# Editing a nanobody against a UPF0033 domain-containing protein

The target was a UPF0033 domain-containing protein from Pseudomonadota.

Target sequence: MADLTIDAKGTNCPIPILKAKKAITTLPKGAVLEILATDPGALPDFQAFCRSTGNTLLEHEETAGTYRFLIKHTSA

Starting nanobody, numbered sequentially along the chain: QLQLVESGGGLVQAGGSLRLSCTASGSIDIAGWFRQGPGKEREFVAVILLFSGRLYYVDSVKGRFTISRDNAKNTLYLQMNSLKSEDTAVYYCAATAAGKDAGLYWGKGTRVTVSS

The two are predicted to dock like this:
Amino acid sequence: MADLTIDAKGTNCPIPILKAKKAITTLPKGAVLEILATDPGALPDFQAFCRSTGNTLLEHEETAGTYRFLIKHTSA
Amino acid sequence: QLQLVESGGGLVQAGGSLRLSCTASGSIDIAGWFRQGPGKEREFVAVILLFSGRLYYVDSVKGRFTISRDNAKNTLYLQMNSLKSEDTAVYYCAATAAGKDAGLYWGKGTRVTVSS
């Protein structure tokens, strides 16, 4: 279960990742952020974001053109 | 607190060029340029994801504007070529700080006016 959900469907990169970065800073460490996006470029961007910041990409899935990401706030 | 200082705005004739600069006071990981034209909402213009090197442009500026970075000076540039009257706006540098203090920070803006 996510602690916060950000709906970024209908926006193009880089907007989904900007919203996610803003949102994750409002969450305590260990909390889970859910992001919904429709731009397929969001997947590699979120993978790179989590790698570089130390946040954890718990899962991602695509259903009917909607990408869903679960990101745990594990950055230092 | 991350500070962003823009420069390079001005008045230019349609078809002309300008280069905007933005210097950051600290480490950044997503940075770029947004603009707000008269009576419009602020829109993204060009963004670089520094953690991957990936570049994004709004469609209306593709082929005309180029975002770049000088790592040694911690400075971003926006080269604006083939300027059109619809590019008239206040241009803002924006960035997120690297690390856990990752809010979105904005410069004060620099005005670009494109006359016909």

All structures and binding changes here were computed predictions, not laboratory measurements.

## Around the target's Asp45 and Lys21

The first mutant carried D29G, L49Y and R54Y: a far worse binder than the start, by prediction. The binder's Asp29 had formed a salt bridge with target Lys21, while its Arg54 paired with target Asp45 and its Leu49 rested against that same aspartate. Afterwards, the model could not place the binder reliably. Losing both charge pairs was a plausible cause, though the new rings may also have fitted poorly.

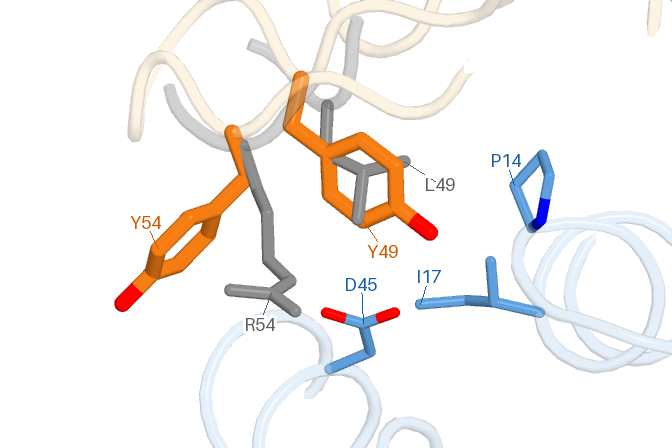
L49Y and R54Y are overlaid on the earlier pose near target Pro14, Ile17 and Asp45, with old side chains gray, new ones orange and target residues blue. In every panel, a dashed line is a polar contact in that particular model; the text follows the consensus of the predictions, so the two can differ.

Next evaluated were F51Y and T96R, and this mutant was predicted to bind far more weakly than the start. Binder Phe51 had nestled among target Ile17, Ala48, Phe49 and Ser52, and binder Thr96 against target Lys21. No dependable pose emerged. A hydroxyl in a largely nonpolar patch could have been costly, as could a positive charge beside a lysine.

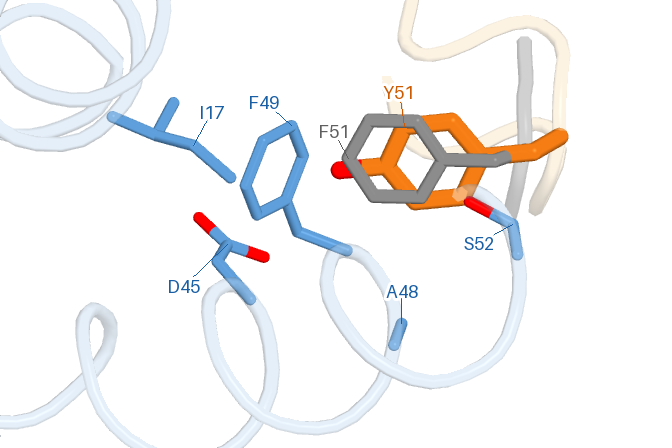
F51Y is overlaid on the earlier pose among target Ile17, Ala48, Phe49 and Ser52.

The model suggested that L49K, Y56F and A102D left affinity much lower than before. Binder Tyr56 had lain against target Cys13, Pro14 and Asp45, hydrogen bonding to the aspartate, which binder Leu49 also touched. Binder Ala102 had only grazed target Lys21 and Thr25. Phenylalanine could not supply that hydrogen bond, and the other edits put charges in place of nonpolar groups, but with the new pose uncertain, the cause stayed open.

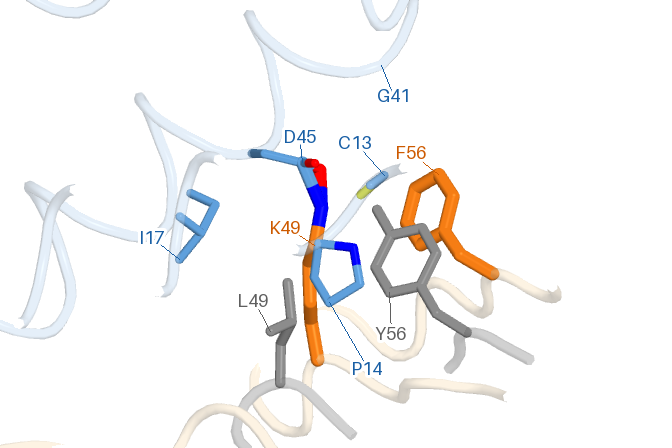
Y56F and L49K are shown with target Cys13, Pro14, Ile17 and Asp45.

What was modeled next was F51Y, Y56E and A98K, and binding appeared about unchanged. The binder's Tyr51 kept target Ala48, Phe49 and Ser52 but let go of Ile17. Its Glu56 retained only target Cys13, and its Lys98 found no steady partner where alanine had brushed target Lys21. Binder Leu49 also lost target Asp45, but binder Arg54 settled against that residue and hydrogen bonded to the backbone of target Gly41, perhaps compensating. Tyr51 was thus tolerable in this company, which cast suspicion on T96R earlier. The start remained the best design so far.

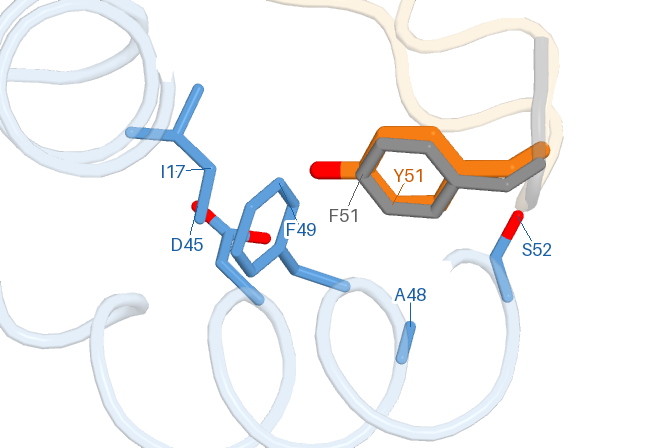
F51Y is shown with target Ile17, Ala48, Phe49 and Ser52.

For D29R with I30M, the computed call was binding greatly weakened relative to the start. Binder Ile30 had touched target Ile17 and Leu18, and binder Asp29 had paired with target Lys21. The mutant had no trustworthy placement. Turning attraction to the lysine into repulsion was a likely explanation, although the methionine could have contributed.

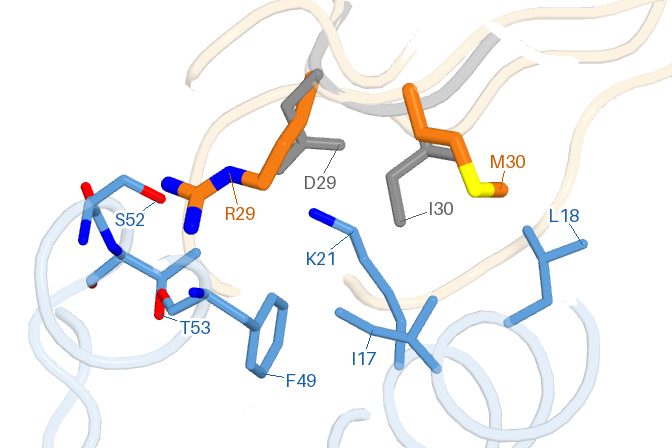
I30M and D29R are overlaid on the earlier pose near target Ile17, Leu18 and Lys21.

Then came L49I, S52F and K100V: expected to be a much poorer binder. The binder's Leu49 had met target Asp45, its Ser52 had skimmed target Ala48, and its Lys100 had sat near the like charge of target Lys29. Removing that repulsion might have helped, yet the model found no convincing pose. Possibly the large ring or the differently branched isoleucine did not fit.

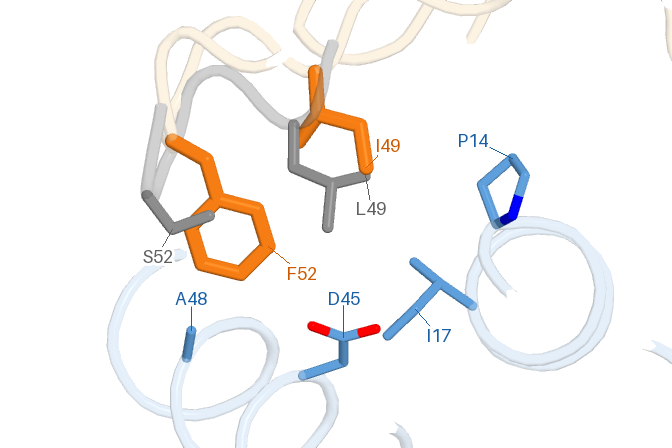
S52F and L49I are shown with target Pro14, Ile17, Asp45 and Ala48.

## The CDR3 loop and the target's Lys21, Lys22 and Thr25

When A97L and A102S were evaluated, the mutant was predicted to bind more strongly than the start. Binder residue 97 kept its hydrogen bond to target Lys21, made through the backbone. Binder Ser102 lightly touched target Lys22 as well as the alanine's neighbors, Lys21 and Thr25, and binder Leu104 gained contact with target Leu18. That nonpolar contact, or a small polar group on a polar surface, may have helped. Both edits were carried forward.

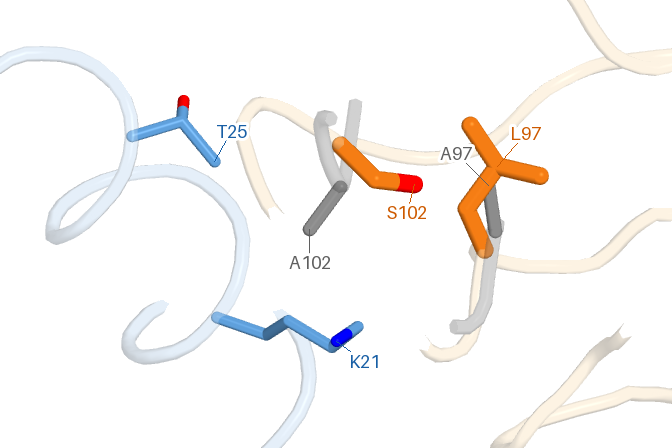
A102S and A97L are shown with target Lys21 and Thr25.

The model suggested that adding L55I and G103D left affinity higher than before. Binder position 55 had no lasting target contact in either form. Binder Gly103 had just brushed target Lys22 and Thr25, whereas Asp103 lay against Lys22 and formed a salt bridge with it. The charge pair was the likelier explanation, though it was not tested alone. This became the best design so far.

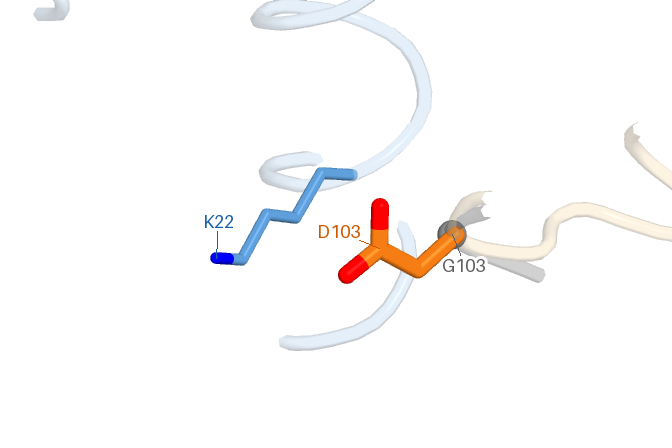
G103D is shown with target Lys22.

Modeled next were T96D, K100Y and S102D, which appeared to impair binding severely. All three binder positions had met target Lys21: Thr96 by packing, Lys100 through a backbone hydrogen bond, and Ser102 only faintly. Acids might seem suited to this lysine-rich helix, but no reliable pose remained, and the old contacts did not reveal which edit was responsible.

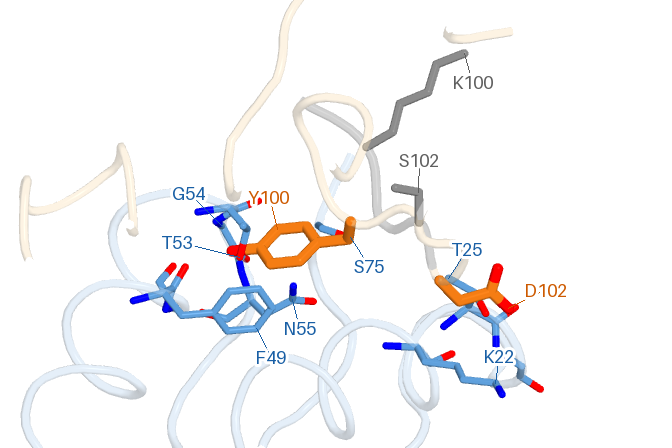
K100Y and S102D are overlaid on the earlier pose near target Lys22, Thr25, Phe49 and Asn55.

For S102N with D103Y, predicted binding was sharply weakened relative to the best design so far. Binder Asn102 went beyond serine's light touches, leaning on target Lys22 and hydrogen bonding to Thr25, but binder Tyr103 lost the salt bridge and found no stable partner. The pose shifted. Binder Gly99 gained a backbone hydrogen bond to target Lys21, while binder Thr96 left that lysine and binder Tyr56 lost its packing with target Pro14 and Asp45. The local gains apparently could not cover the wider losses.

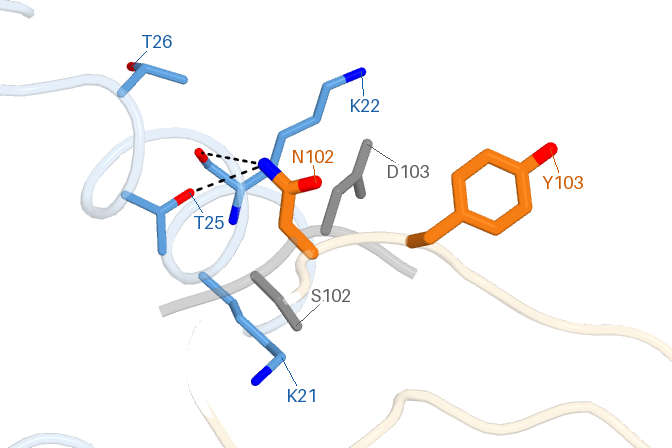
S102N and D103Y are shown with target Lys21, Lys22, Thr25 and Thr26.

## Across both target helices

Next came I30L, S52A and L97E: a far better binder, by prediction. In the best design so far, binder Ile30 had touched target Leu18; Leu30 reached Lys21 too. Binder Ala52 grazed target Asp45 as well as Ala48, and binder Glu97 gave up the backbone bond to target Lys21. Elsewhere, the binder's Phe34, Leu49 and Arg54 gained packing with target Leu18, Ile17 and Pro44, respectively, while its Lys100 backbone bond and Asp103 salt bridge disappeared. A closer fit seemed to outweigh the lost polar bonds, though no single edit could take the credit. All three were carried forward.

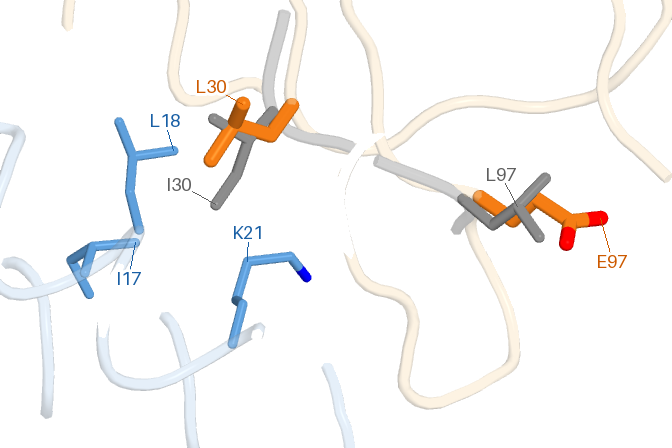
I30L and L97E are shown with target Ile17, Leu18 and Lys21.

Evaluated on that background, R54M with S102Y was predicted to bind far more weakly. Binder Arg54 had rested on target Pro44, hydrogen bonded to its backbone and paired with target Asp45, while binder Ser102 had skimmed target Lys21 and Thr25. The mutant could not be placed with confidence. Methionine lacked arginine's charge and hydrogen bond donors, and tyrosine may have crowded the helix.

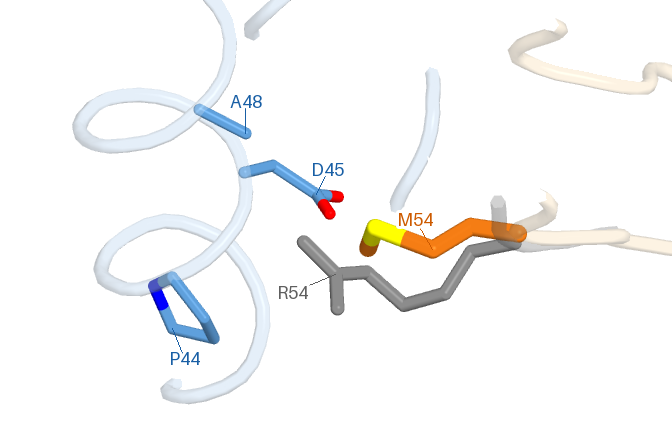
R54M is overlaid on the earlier pose near target Pro44, Asp45 and Ala48.

The model suggested that A98K and D103G left affinity far lower than before. Binder residue 98 had no steady contact either way. Binder Asp103 had lain against target Lys22, whereas Gly103 merely brushed Thr25. So small a contact change hardly explained the drop. A more flexible loop, or a more positive one facing the target's lysines, might have mattered.

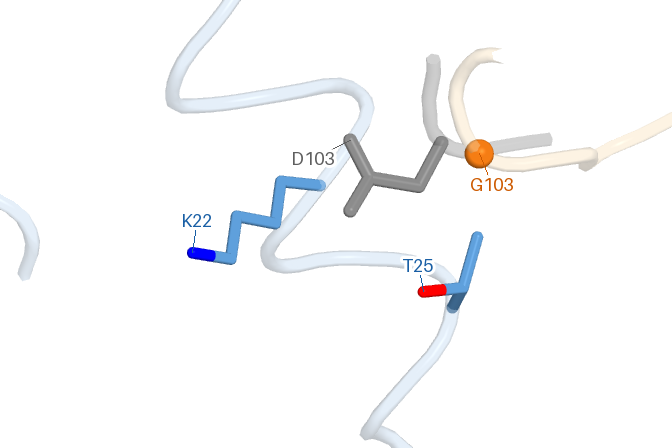
D103G is shown with target Lys22 and Thr25.

What was modeled in the next case was T96N, S102A and L104Q, and it appeared to impair binding greatly. The binder's Thr96 had sat against target Lys21, its Ser102 had lightly met target Lys21 and Thr25, and its Leu104 had covered target Leu18. No clear pose survived. Putting a polar amide into a leucine-to-leucine contact was one plausible cost.

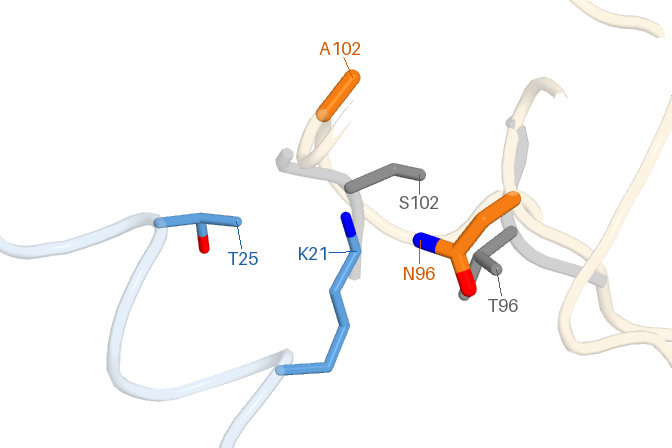
T96N and S102A are shown with target Lys21 and Thr25.

For L30I with D103G, both returns to starting residues, the computed call was much weaker binding than the best design so far. Binder Ile30 still touched target Leu18 and Lys21, but binder Gly103 only skimmed target Lys22 and Thr25. Binder Phe34 lost target Leu18, and binder Arg54 lost its packing with target Pro44. Those contacts had arrived alongside Leu30, hinting that its shape helped seat the binder, although losing Asp103 could also have explained the result.

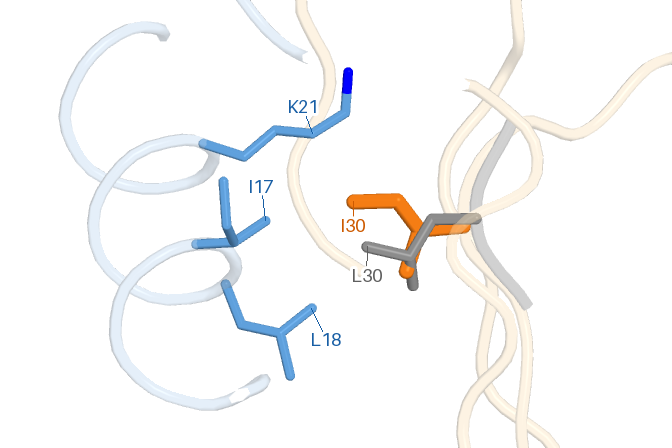
L30I is shown with target Ile17, Leu18 and Lys21.

## Around the target's Ile24, Asn55, His73 and Ser75

Then came D101Q and S102E: expected to be a far worse binder. Binder Asp101 had rested against target Ile24 and hydrogen bonded to Asn55, His73 and Ser75; Gln101 kept only the Ile24 contact. Binder Glu102, like serine, just grazed target Lys21 and Thr25. The binder's Asp103 regained its salt bridge with target Lys22, but its Asp29 lost the one with target Lys21, and its Leu104 left target Leu18. The longer, neutral glutamine seemed a poor match for the polar cluster.

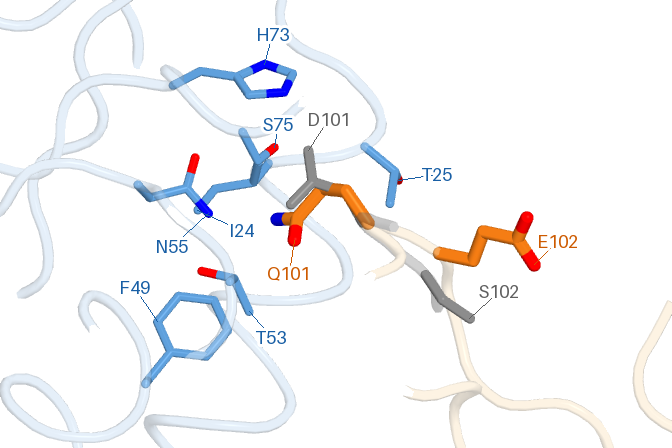
D101Q and S102E are shown with target Ile24, Thr25, Asn55, His73 and Ser75.

D29H and D101E were evaluated together, and the mutant was predicted to bind far more weakly than the best design so far. Binder His29 exchanged the salt bridge with target Lys21 for contact with target Phe49 and a hydrogen bond to target Ser52. Binder Glu101 took over the pairing with Lys21 and kept target Ile24 and Ser75, but lost Asn55 and His73. The binder's Leu30, Phe51 and Leu104 also lost target Lys21, Ile17 and Leu18, respectively. Supplying the salt bridge from elsewhere apparently did not preserve the fit.

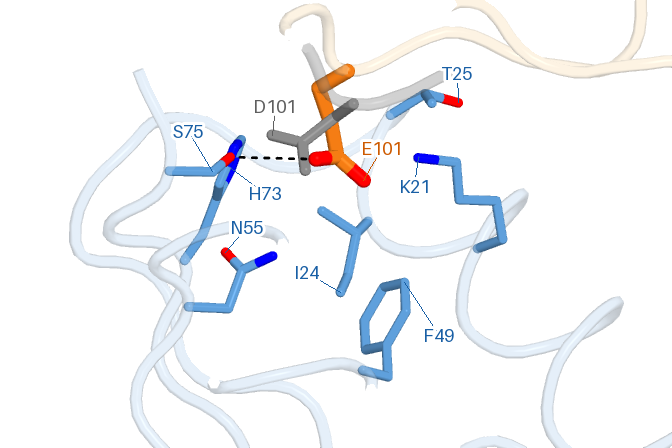
D101E is shown with target Lys21, Ile24, Asn55, His73 and Ser75.

## The whole interface

The best design overall carried I30L, S52A, L55I, A97E (by way of leucine), A102S and G103D. It was predicted to bind far better than the start, with a confidently modeled interface.

Final sequence: QLQLVESGGGLVQAGGSLRLSCTASGSIDLAGWFRQGPGKEREFVAVILLFAGRIYYVDSVKGRFTISRDNAKNTLYLQMNSLKSEDTAVYYCAATEAGKDSDLYWGKGTRVTVSS

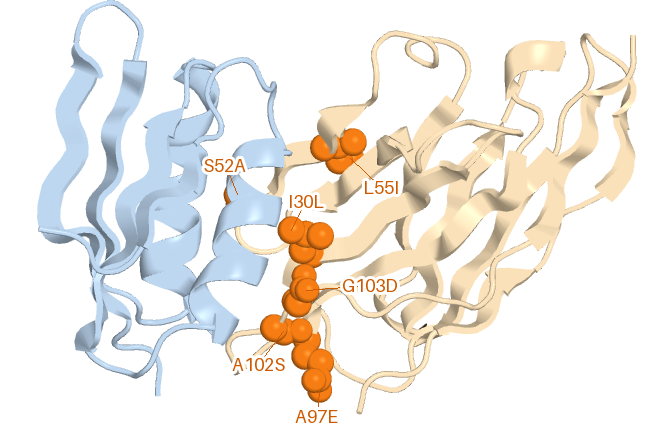
The final complex is shown with the target pale blue, the binder pale orange and side chains that differ from the start as orange spheres.

So what did this target want? Every mutant combined edits, so preferences at single positions remained inferences. The predictions favored a close-fitting nonpolar core: binder Phe44 and Val47 on target Pro14, binder Leu30, Phe34 and Leu104 around target Leu18, and binder Leu49 and Phe51 on target Ile17, with the Phe51 ring also reaching target Ala48 and Phe49.

Around that core, they favored precisely placed charges: binder Arg54 against target Asp45, binder Asp29 against target Lys21, binder Asp103 beside target Lys22, and the binder's short Asp101 among target Asn55, His73 and Ser75. Small polar side chains suited binder positions 96 and 102, as threonine and serine. Binder Tyr56 spanned target Cys13, Pro14 and Asp45, although one mutant replaced both it and Phe51 at little predicted cost.

The predictions argued against removing those charges, lengthening binder Asp101, putting bulky or acidic residues at binder position 102, or replacing the binder's Leu49, Thr96 or Leu104. Above all, they favored keeping the packing across the whole interface over gaining one more hydrogen bond or salt bridge.